A phenylalanine on a strand, its ring lying near the nonpolar side chains of neighboring helices, marks this site on a DUF2007 domain-containing protein from Thermotogaceae. The binder is a nanobody, numbered sequentially along its chain rather than by an antibody scheme. Every structure and binding outcome here is a computer prediction, not a measurement.

Target sequence: MWKILFEQIDFTTANLIKALLEDNGVEVVIKSAKEFDPVIFGQGGMVQILVKEEDFEKAQQLLKEAQADEQNSSL

Starting nanobody: QVQLVESGGGLVQAGDSLRLSCAASGRTSSILIMGWFRQAPGKERERVASIFSIGGVTDYADSVKGRFTISRDNAKRTLYLQMNTLKPEDTAVYYCAANPWDGALYWGQGTQVTVSS

Structure prediction before any mutation:
Amino acid sequence: MWKILFEQIDFTTANLIKALLEDNGVEVVIKSAKEFDPVIFGQGGMVQILVKEEDFEKAQQLLKEAQADEQNSSL
Amino acid sequence: QVQLVESGGGLVQAGDSLRLSCAASGRTSSILIMGWFRQAPGKERERVASIFSIGGVTDYADSVKGRFTISRDNAKRTLYLQMNTLKPEDTAVYYCAANPWDGALYWGQGTQVTVSS
């Protein structure tokens, strides 16, 4: 069962999130904001990020931890 | 709960510059992505620019690249959009948006930007 993690984000940010999550074993699907539409590049298009239901809390925790590491980087 | 309040809109002439501000309050430490969107009358809302807190990576719509700059001041919890070389087609209501890591989406009330030729 796929669950939406983010709605209405840009494709560049979506790919960065996907890379972070997949590096940590979370499978990620990126969809256009319209179901079944192709992903739109360079036009300000927005996408959704989906993860499996069993990975949803893990995905959120990974993003929370990555953000905390960024904020705590003093150098 | 995150609250967003935009300011800095107004009426300007083509070629002018304008800086929008978005003040964030509430659970702002959870905010992962922030961005600016705009909606002109009779058109769909479109993304203008975004900033991702991890690495500070920015992205822009093609229509504004080279003219607009998104930035943020984490200490002030404020997002900015510097808009240079404004054109009549930039006329729209500009909205600040934020996504915390939990995937929620928050919007400000919008600020009107009108560019006359």

The first variant pairs G55H in CDR2 with L105H in CDR3. The backbone of binder G55 hydrogen-bonds to target E70, and L105 rests on target Q8. This variant should bind less tightly than the starting design. H55 only grazes target E70, and H105 only grazes target E7 and Q8, so the histidines seem to replace useful contacts with glancing ones.

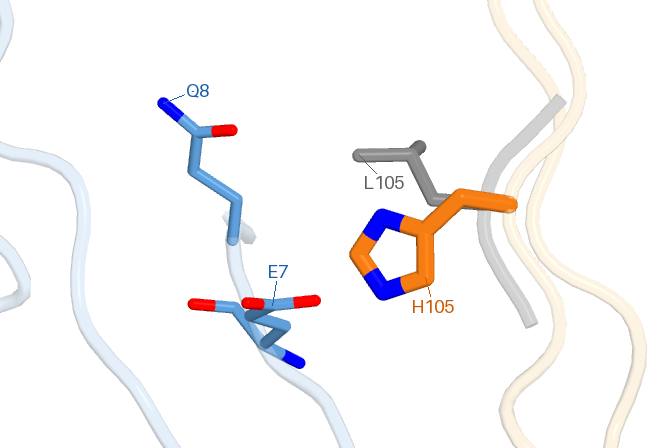
L105H beside target E7 and Q8, with the old side chain gray, the new one orange and target residues blue. Each close-up shows one of several predicted models, with close polar atoms joined by dashes; the text counts only contacts that most of the models share.

Next come N99L and W101F in CDR3, where N99 touches target F6 and W101 lies against target Q60 and K64. Against the starting design, these swaps are predicted to leave a far poorer binder. No reliable pose emerges, so there are no new contacts to read. Losing either the polar amide or the broad indole ring could be responsible.

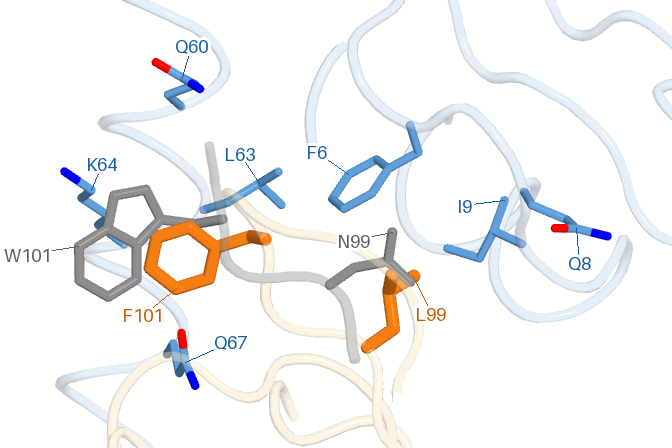
N99L and W101F near target F6, Q8, Q60 and K64.

L32I changes a CDR1 leucine that touches target F6, L63 and Q67, while W101V shrinks the tryptophan on target Q60 and K64. If both are introduced, binding is expected to weaken. V101 keeps its partners and adds target L63, but I32 loses target Q67, and binder D102 loses its backbone hydrogen bond to target Q60. Those losses probably outweigh the new packing.

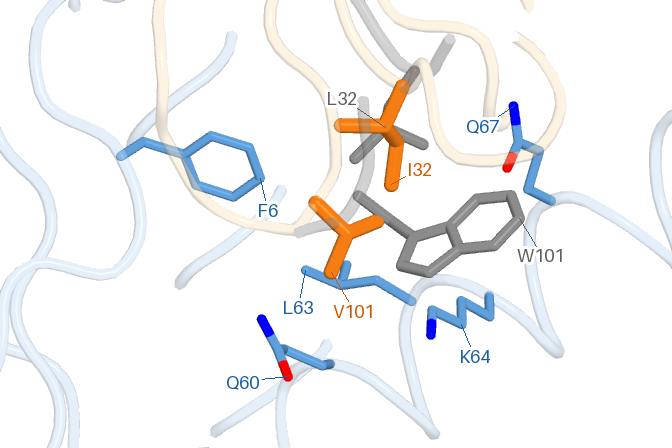
L32I and W101V with target F6, Q60, L63, K64 and Q67.

I31T alters a CDR1 residue whose backbone bonds to target Q67, and F52L removes a CDR2 ring seated on target T13, L16 and I17. With these swaps, the modelled complex seems much more loosely bound. The nanobody cannot be placed with confidence. Leucine may cover the helix less well than phenylalanine, though the threonine could also contribute.

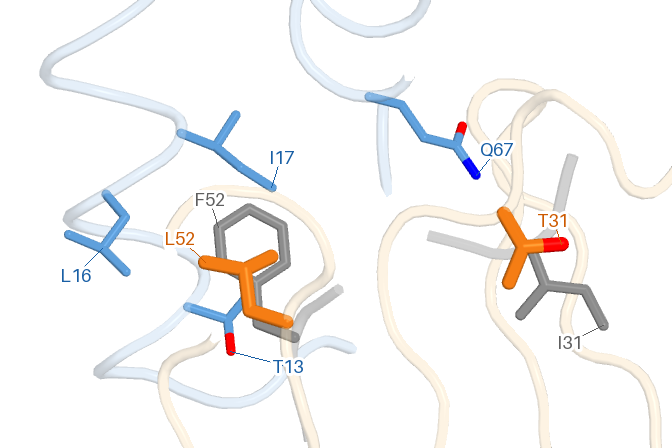
I31T and F52L near target T13, L16, I17 and Q67.

I33T and I54P replace a CDR1 isoleucine touching target F6, I9 and T13, and a CDR2 isoleucine touching target A66 and Q67. This variant should bind more tightly than the starting design, and it becomes the best design so far. T33 keeps target T13 and P54 keeps target A66, while binder L32 reaches target I17 and binder N99 bonds to the backbone of target Q8. Binder D59 also stops crowding the like-charged target D10, although binder S50 loses its bond there. A smaller side chain and a stiffer loop may together let the nanobody settle more comfortably.

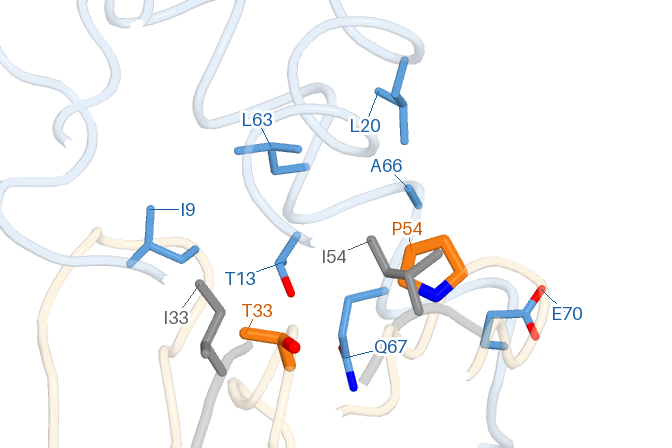
I33T and I54P with target I9, T13, A66 and Q67.

On that background come G56L in CDR2 and P100L in CDR3, where the old residues merely brush target E70 and F6, respectively. Against the best design so far, the pair is predicted to make a better binder, and both swaps are kept. Neither leucine makes a firm contact, but binder L32, F37 and S53 gain packing on target F6, D10 and Q67, respectively. The benefit may be indirect, through loop shape.

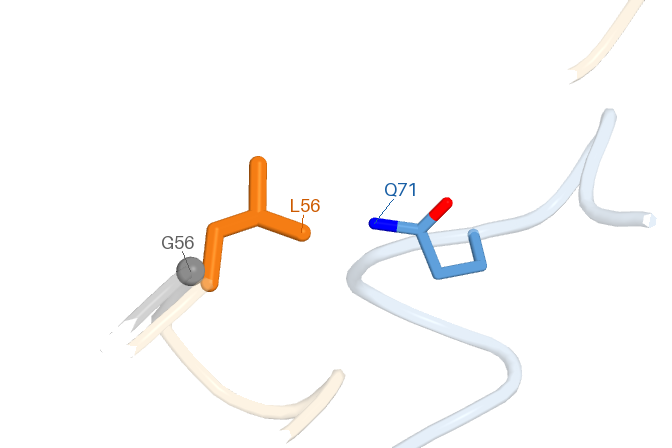
G56L shown with target Q71.

L32R and F52N put polar groups where binder L32 meets target F6, I17, L63 and Q67, and where F52 now covers target T13, L16, I17 and L20. If they are introduced, binding is expected to weaken sharply. No dependable pose results, plausibly because charged and polar groups give up water and gain little on a largely nonpolar surface.

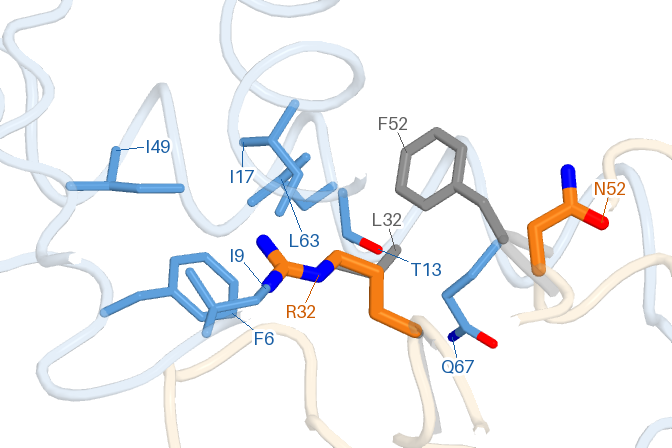
L32R and F52N laid onto the earlier design's pose, near target F6, T13, I17 and L63.

F52W enlarges that same ring on the target helix, and L100I reshapes a side chain that skims target F6. With both, the predicted complex seems far more loosely bound. W52 retains target T13, L16 and I17, but it and binder P54 both lose target L20. New hydrogen bonds to target T12 and T13 apparently cannot compensate, suggesting that close fit matters more than ring size.

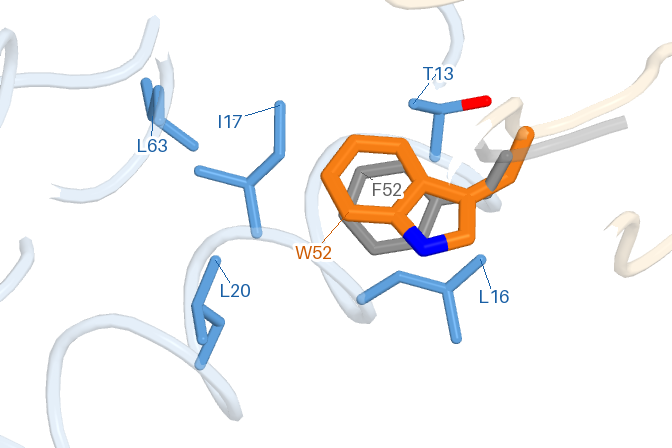
F52W among target T13, L16, I17, L20 and L63.

P54K and V57R add positive charges to CDR2, where P54 sits against target L20, A66 and Q67, and V57 against target L16. This variant should bind far less tightly than the best design so far. Its placement is uncertain, but long charged chains are probably a poor match for these leucines and alanine.

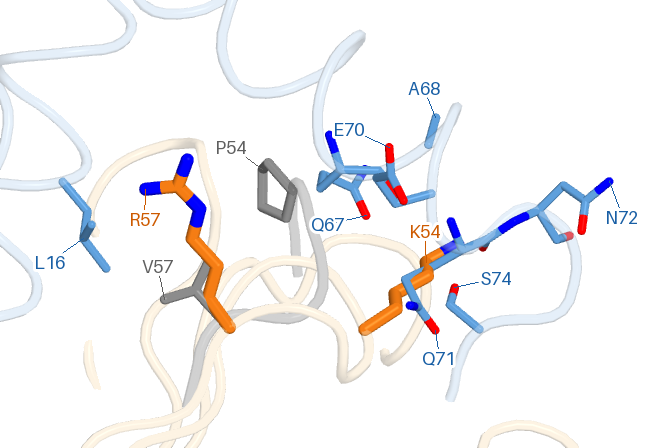
P54K and V57R laid onto the earlier design's pose, near target L16, Q67 and E70.

L32A and F52S trim the binder side chains that share target I17 and extend to target F6 and L20, respectively. Against the best design so far, they are predicted to leave a much poorer binder. No convincing pose is found, and the small replacements likely leave the hydrophobic patch unfilled.

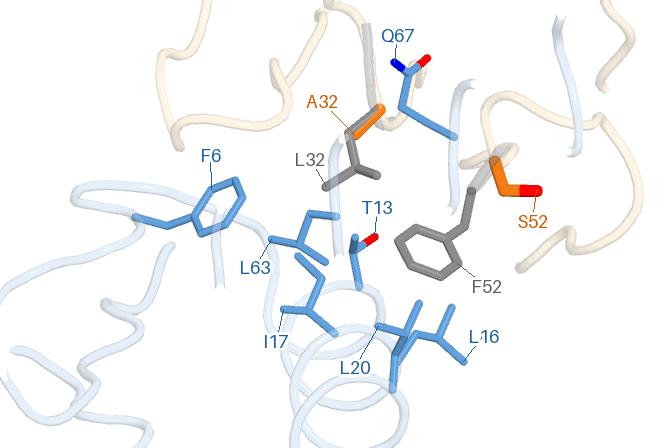
L32A and F52S laid onto the earlier design's pose, near target F6, I17, L20 and L63.

I31V and S53R both lie by target Q67, which I31 grazes and S53 presses against. If they are introduced, predicted binding stays about the same, and neither is kept. V31 remains peripheral, while R53 hydrogen-bonds to target Q67 and touches target L75. These gains may only repay the cost of ordering a flexible arginine.

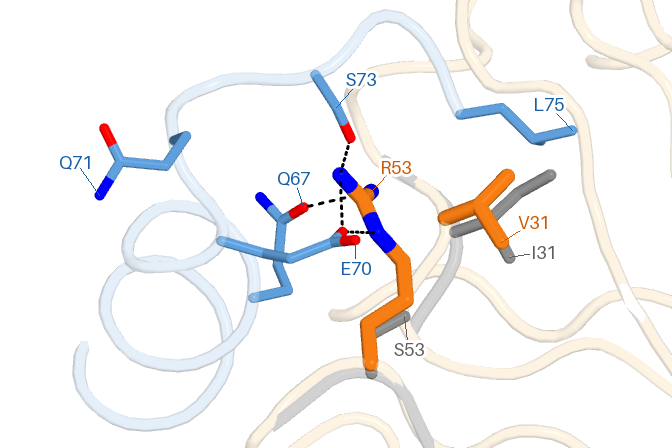
I31V and S53R with target Q67, Q71 and L75.

I31R and L32F enlarge adjacent CDR1 residues, one just reaching target Q67 and the other nestled among target F6, I17, L63 and Q67. With this pair, the computed complex seems much more loosely bound. There is no trustworthy pose to inspect. The ring may not fit the leucine's space, or the arginine may disturb the loop.

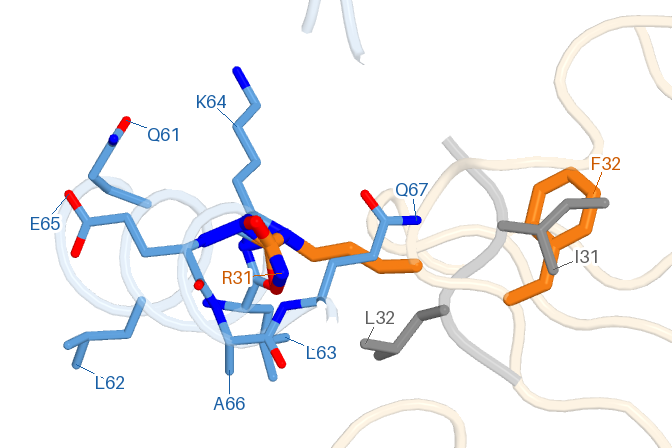
I31R and L32F beside target L63, K64, A66 and Q67.

S29R and S53Y replace serines that meet target Q67, the first through a backbone hydrogen bond and the second through packing. This variant should bind more tightly than the best design so far, and both swaps carry forward. R29 keeps the backbone bond, adds another to target Q71 and hydrogen-bonds to target N72, while Y53 lies against target Q71. Binder T28 also bonds to target Q71, and binder R72 forms a salt bridge with target E70. Together the swaps appear to extend the interface along the polar end of this helix.

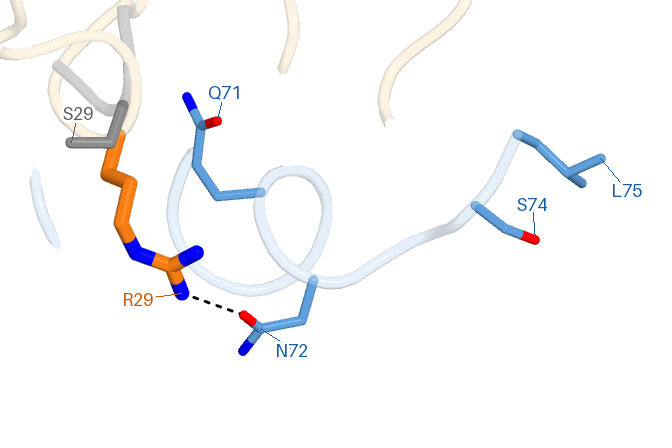
S29R near target Q71, N72, S74 and L75.

P54R replaces the proline on target L20, A66 and Q67, and W101V the tryptophan now spanning target Q60, L63, K64 and Q67. Against the best design so far, they are predicted to give a far poorer binder. R54 meets target E70 and S73 instead, V101 loses target Q60, and binder T28 and Y53 let go of target Q71. Packing seems to suffer at both ends of the helix.

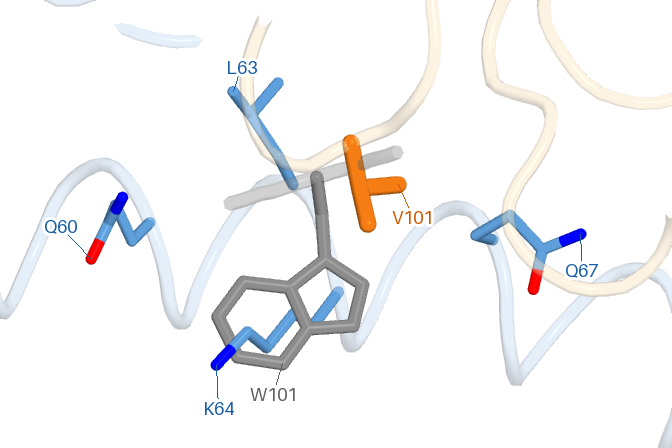
W101V with target Q60, L63, K64 and Q67.

T33N changes the threonine resting on target T13, and G103P a CDR3 glycine that brushes target L5 and F6. If both are introduced, binding is expected to fall steeply. No clear pose emerges. Asparagine lacks threonine's methyl group and proline restricts the backbone, so either could spoil the fit.

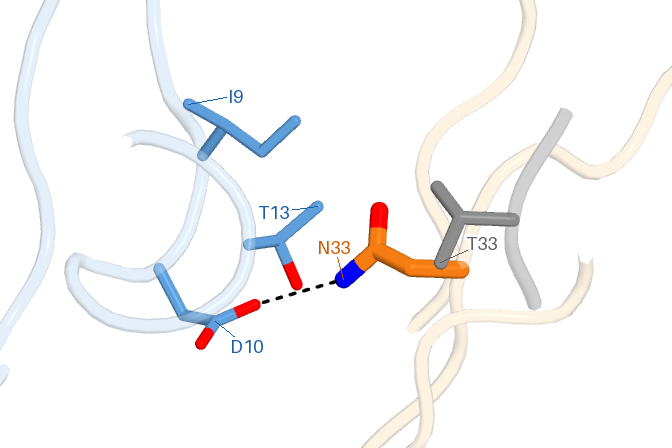
T33N beside target I9, D10 and T13.

S30D adds an acid where the binder lightly touches target Q67 and Q71, and L32Y replaces the leucine among target F6, I17, L63 and Q67. With these swaps, the modelled complex seems far more loosely bound. Its geometry is unresolved, though a bulky ring at binder position 32 is again a plausible cause.

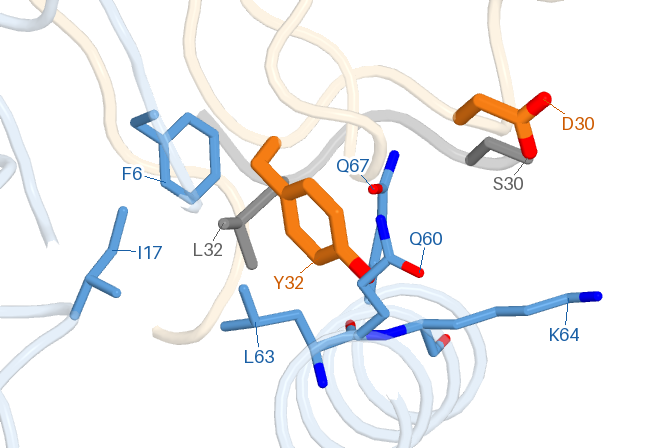
S30D and L32Y near target F6, I17, L63 and Q67.

T33R lengthens the residue on target T13, while W101Q removes the indole lying along target Q60, L63, K64 and Q67. This variant should bind much less tightly than the best design so far. It cannot be positioned reliably. Arginine may crowd a tight space, and glutamine offers less surface to the helix.

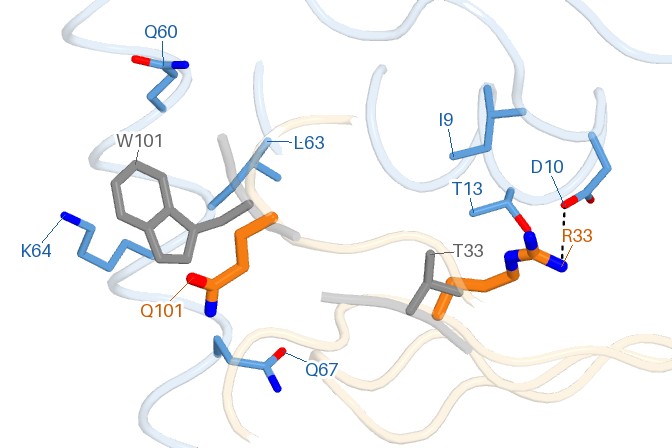
T33R and W101Q near target T13, Q60, L63 and K64.

R29H replaces the arginine bonded to target Q67, Q71 and N72, and L100G removes a side chain that skims target F6. Against the best design so far, the pair is predicted to leave a poorer binder. H29 keeps only the backbone bond to target Q67. Binder T28 and Y53 lose target Q71, and the salt bridge to target E70 disappears. Although backbone bonds from binder I31 and G55 return, the thinner polar network probably explains the decline, perhaps along with a floppier CDR3.

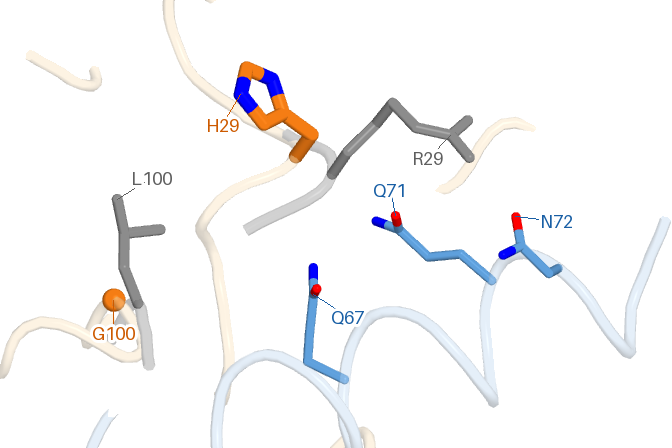
R29H and L100G, shown with target Q67, Q71 and N72.

L32K charges the position facing target F6, I17, L63 and Q67, and V57I slightly enlarges the valine on target L16. If they are introduced, binding is expected to weaken greatly. No credible pose is available. Burying lysine is the likelier problem, though the swaps are not tested apart.

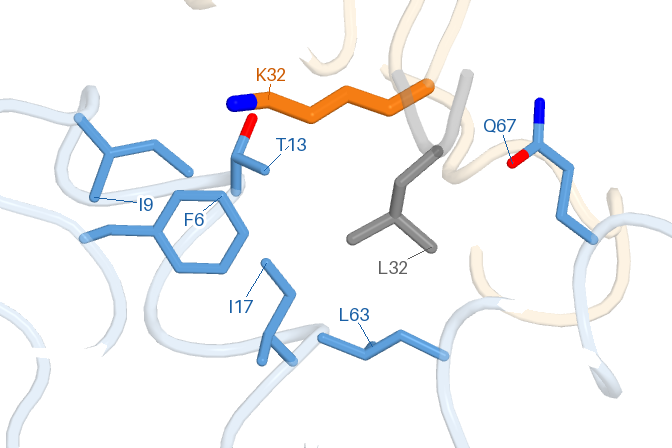
L32K among target F6, I17, L63 and Q67.

The best design overall carries S29R, I33T, S53Y, I54P, G56L and P100L, and it is predicted to bind far more tightly than the starting nanobody.

Final sequence: QVQLVESGGGLVQAGDSLRLSCAASGRTRSILTMGWFRQAPGKERERVASIFYPGLVTDYADSVKGRFTISRDNAKRTLYLQMNTLKPEDTAVYYCAANLWDGALYWGQGTQVTVSS

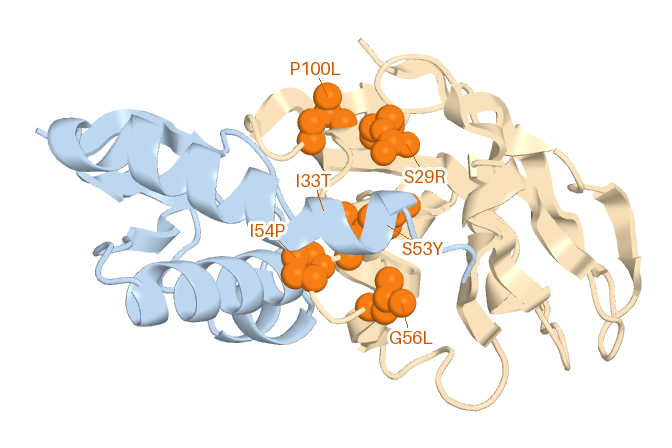
The whole final complex, with the target pale blue, the binder pale orange and side chains that differ from the start as orange spheres.

The predictions favor a closely fitted hydrophobic center, with binder L32 against target F6, I17 and L63, and binder F52 across target T13, L16, I17 and L20. Around it, they favor compact binder residues, T33, P54 and V57, and a broad W101 along the helix from target Q60 to Q67. Leucines at binder positions 56 and 100 seem to help indirectly. At the rim, binder R29 and Y53 support hydrogen bonds, packing and a salt bridge involving target E70, Q71 and N72.

Because the swaps come in pairs, each single-position preference is an inference. Still, every variant that alters binder L32, F52 or W101 is predicted to bind more weakly. The predictions argue against resizing these side chains or bringing charge to binder positions 32, 33, 54 and 57, and they favor keeping long polar side chains at the rim.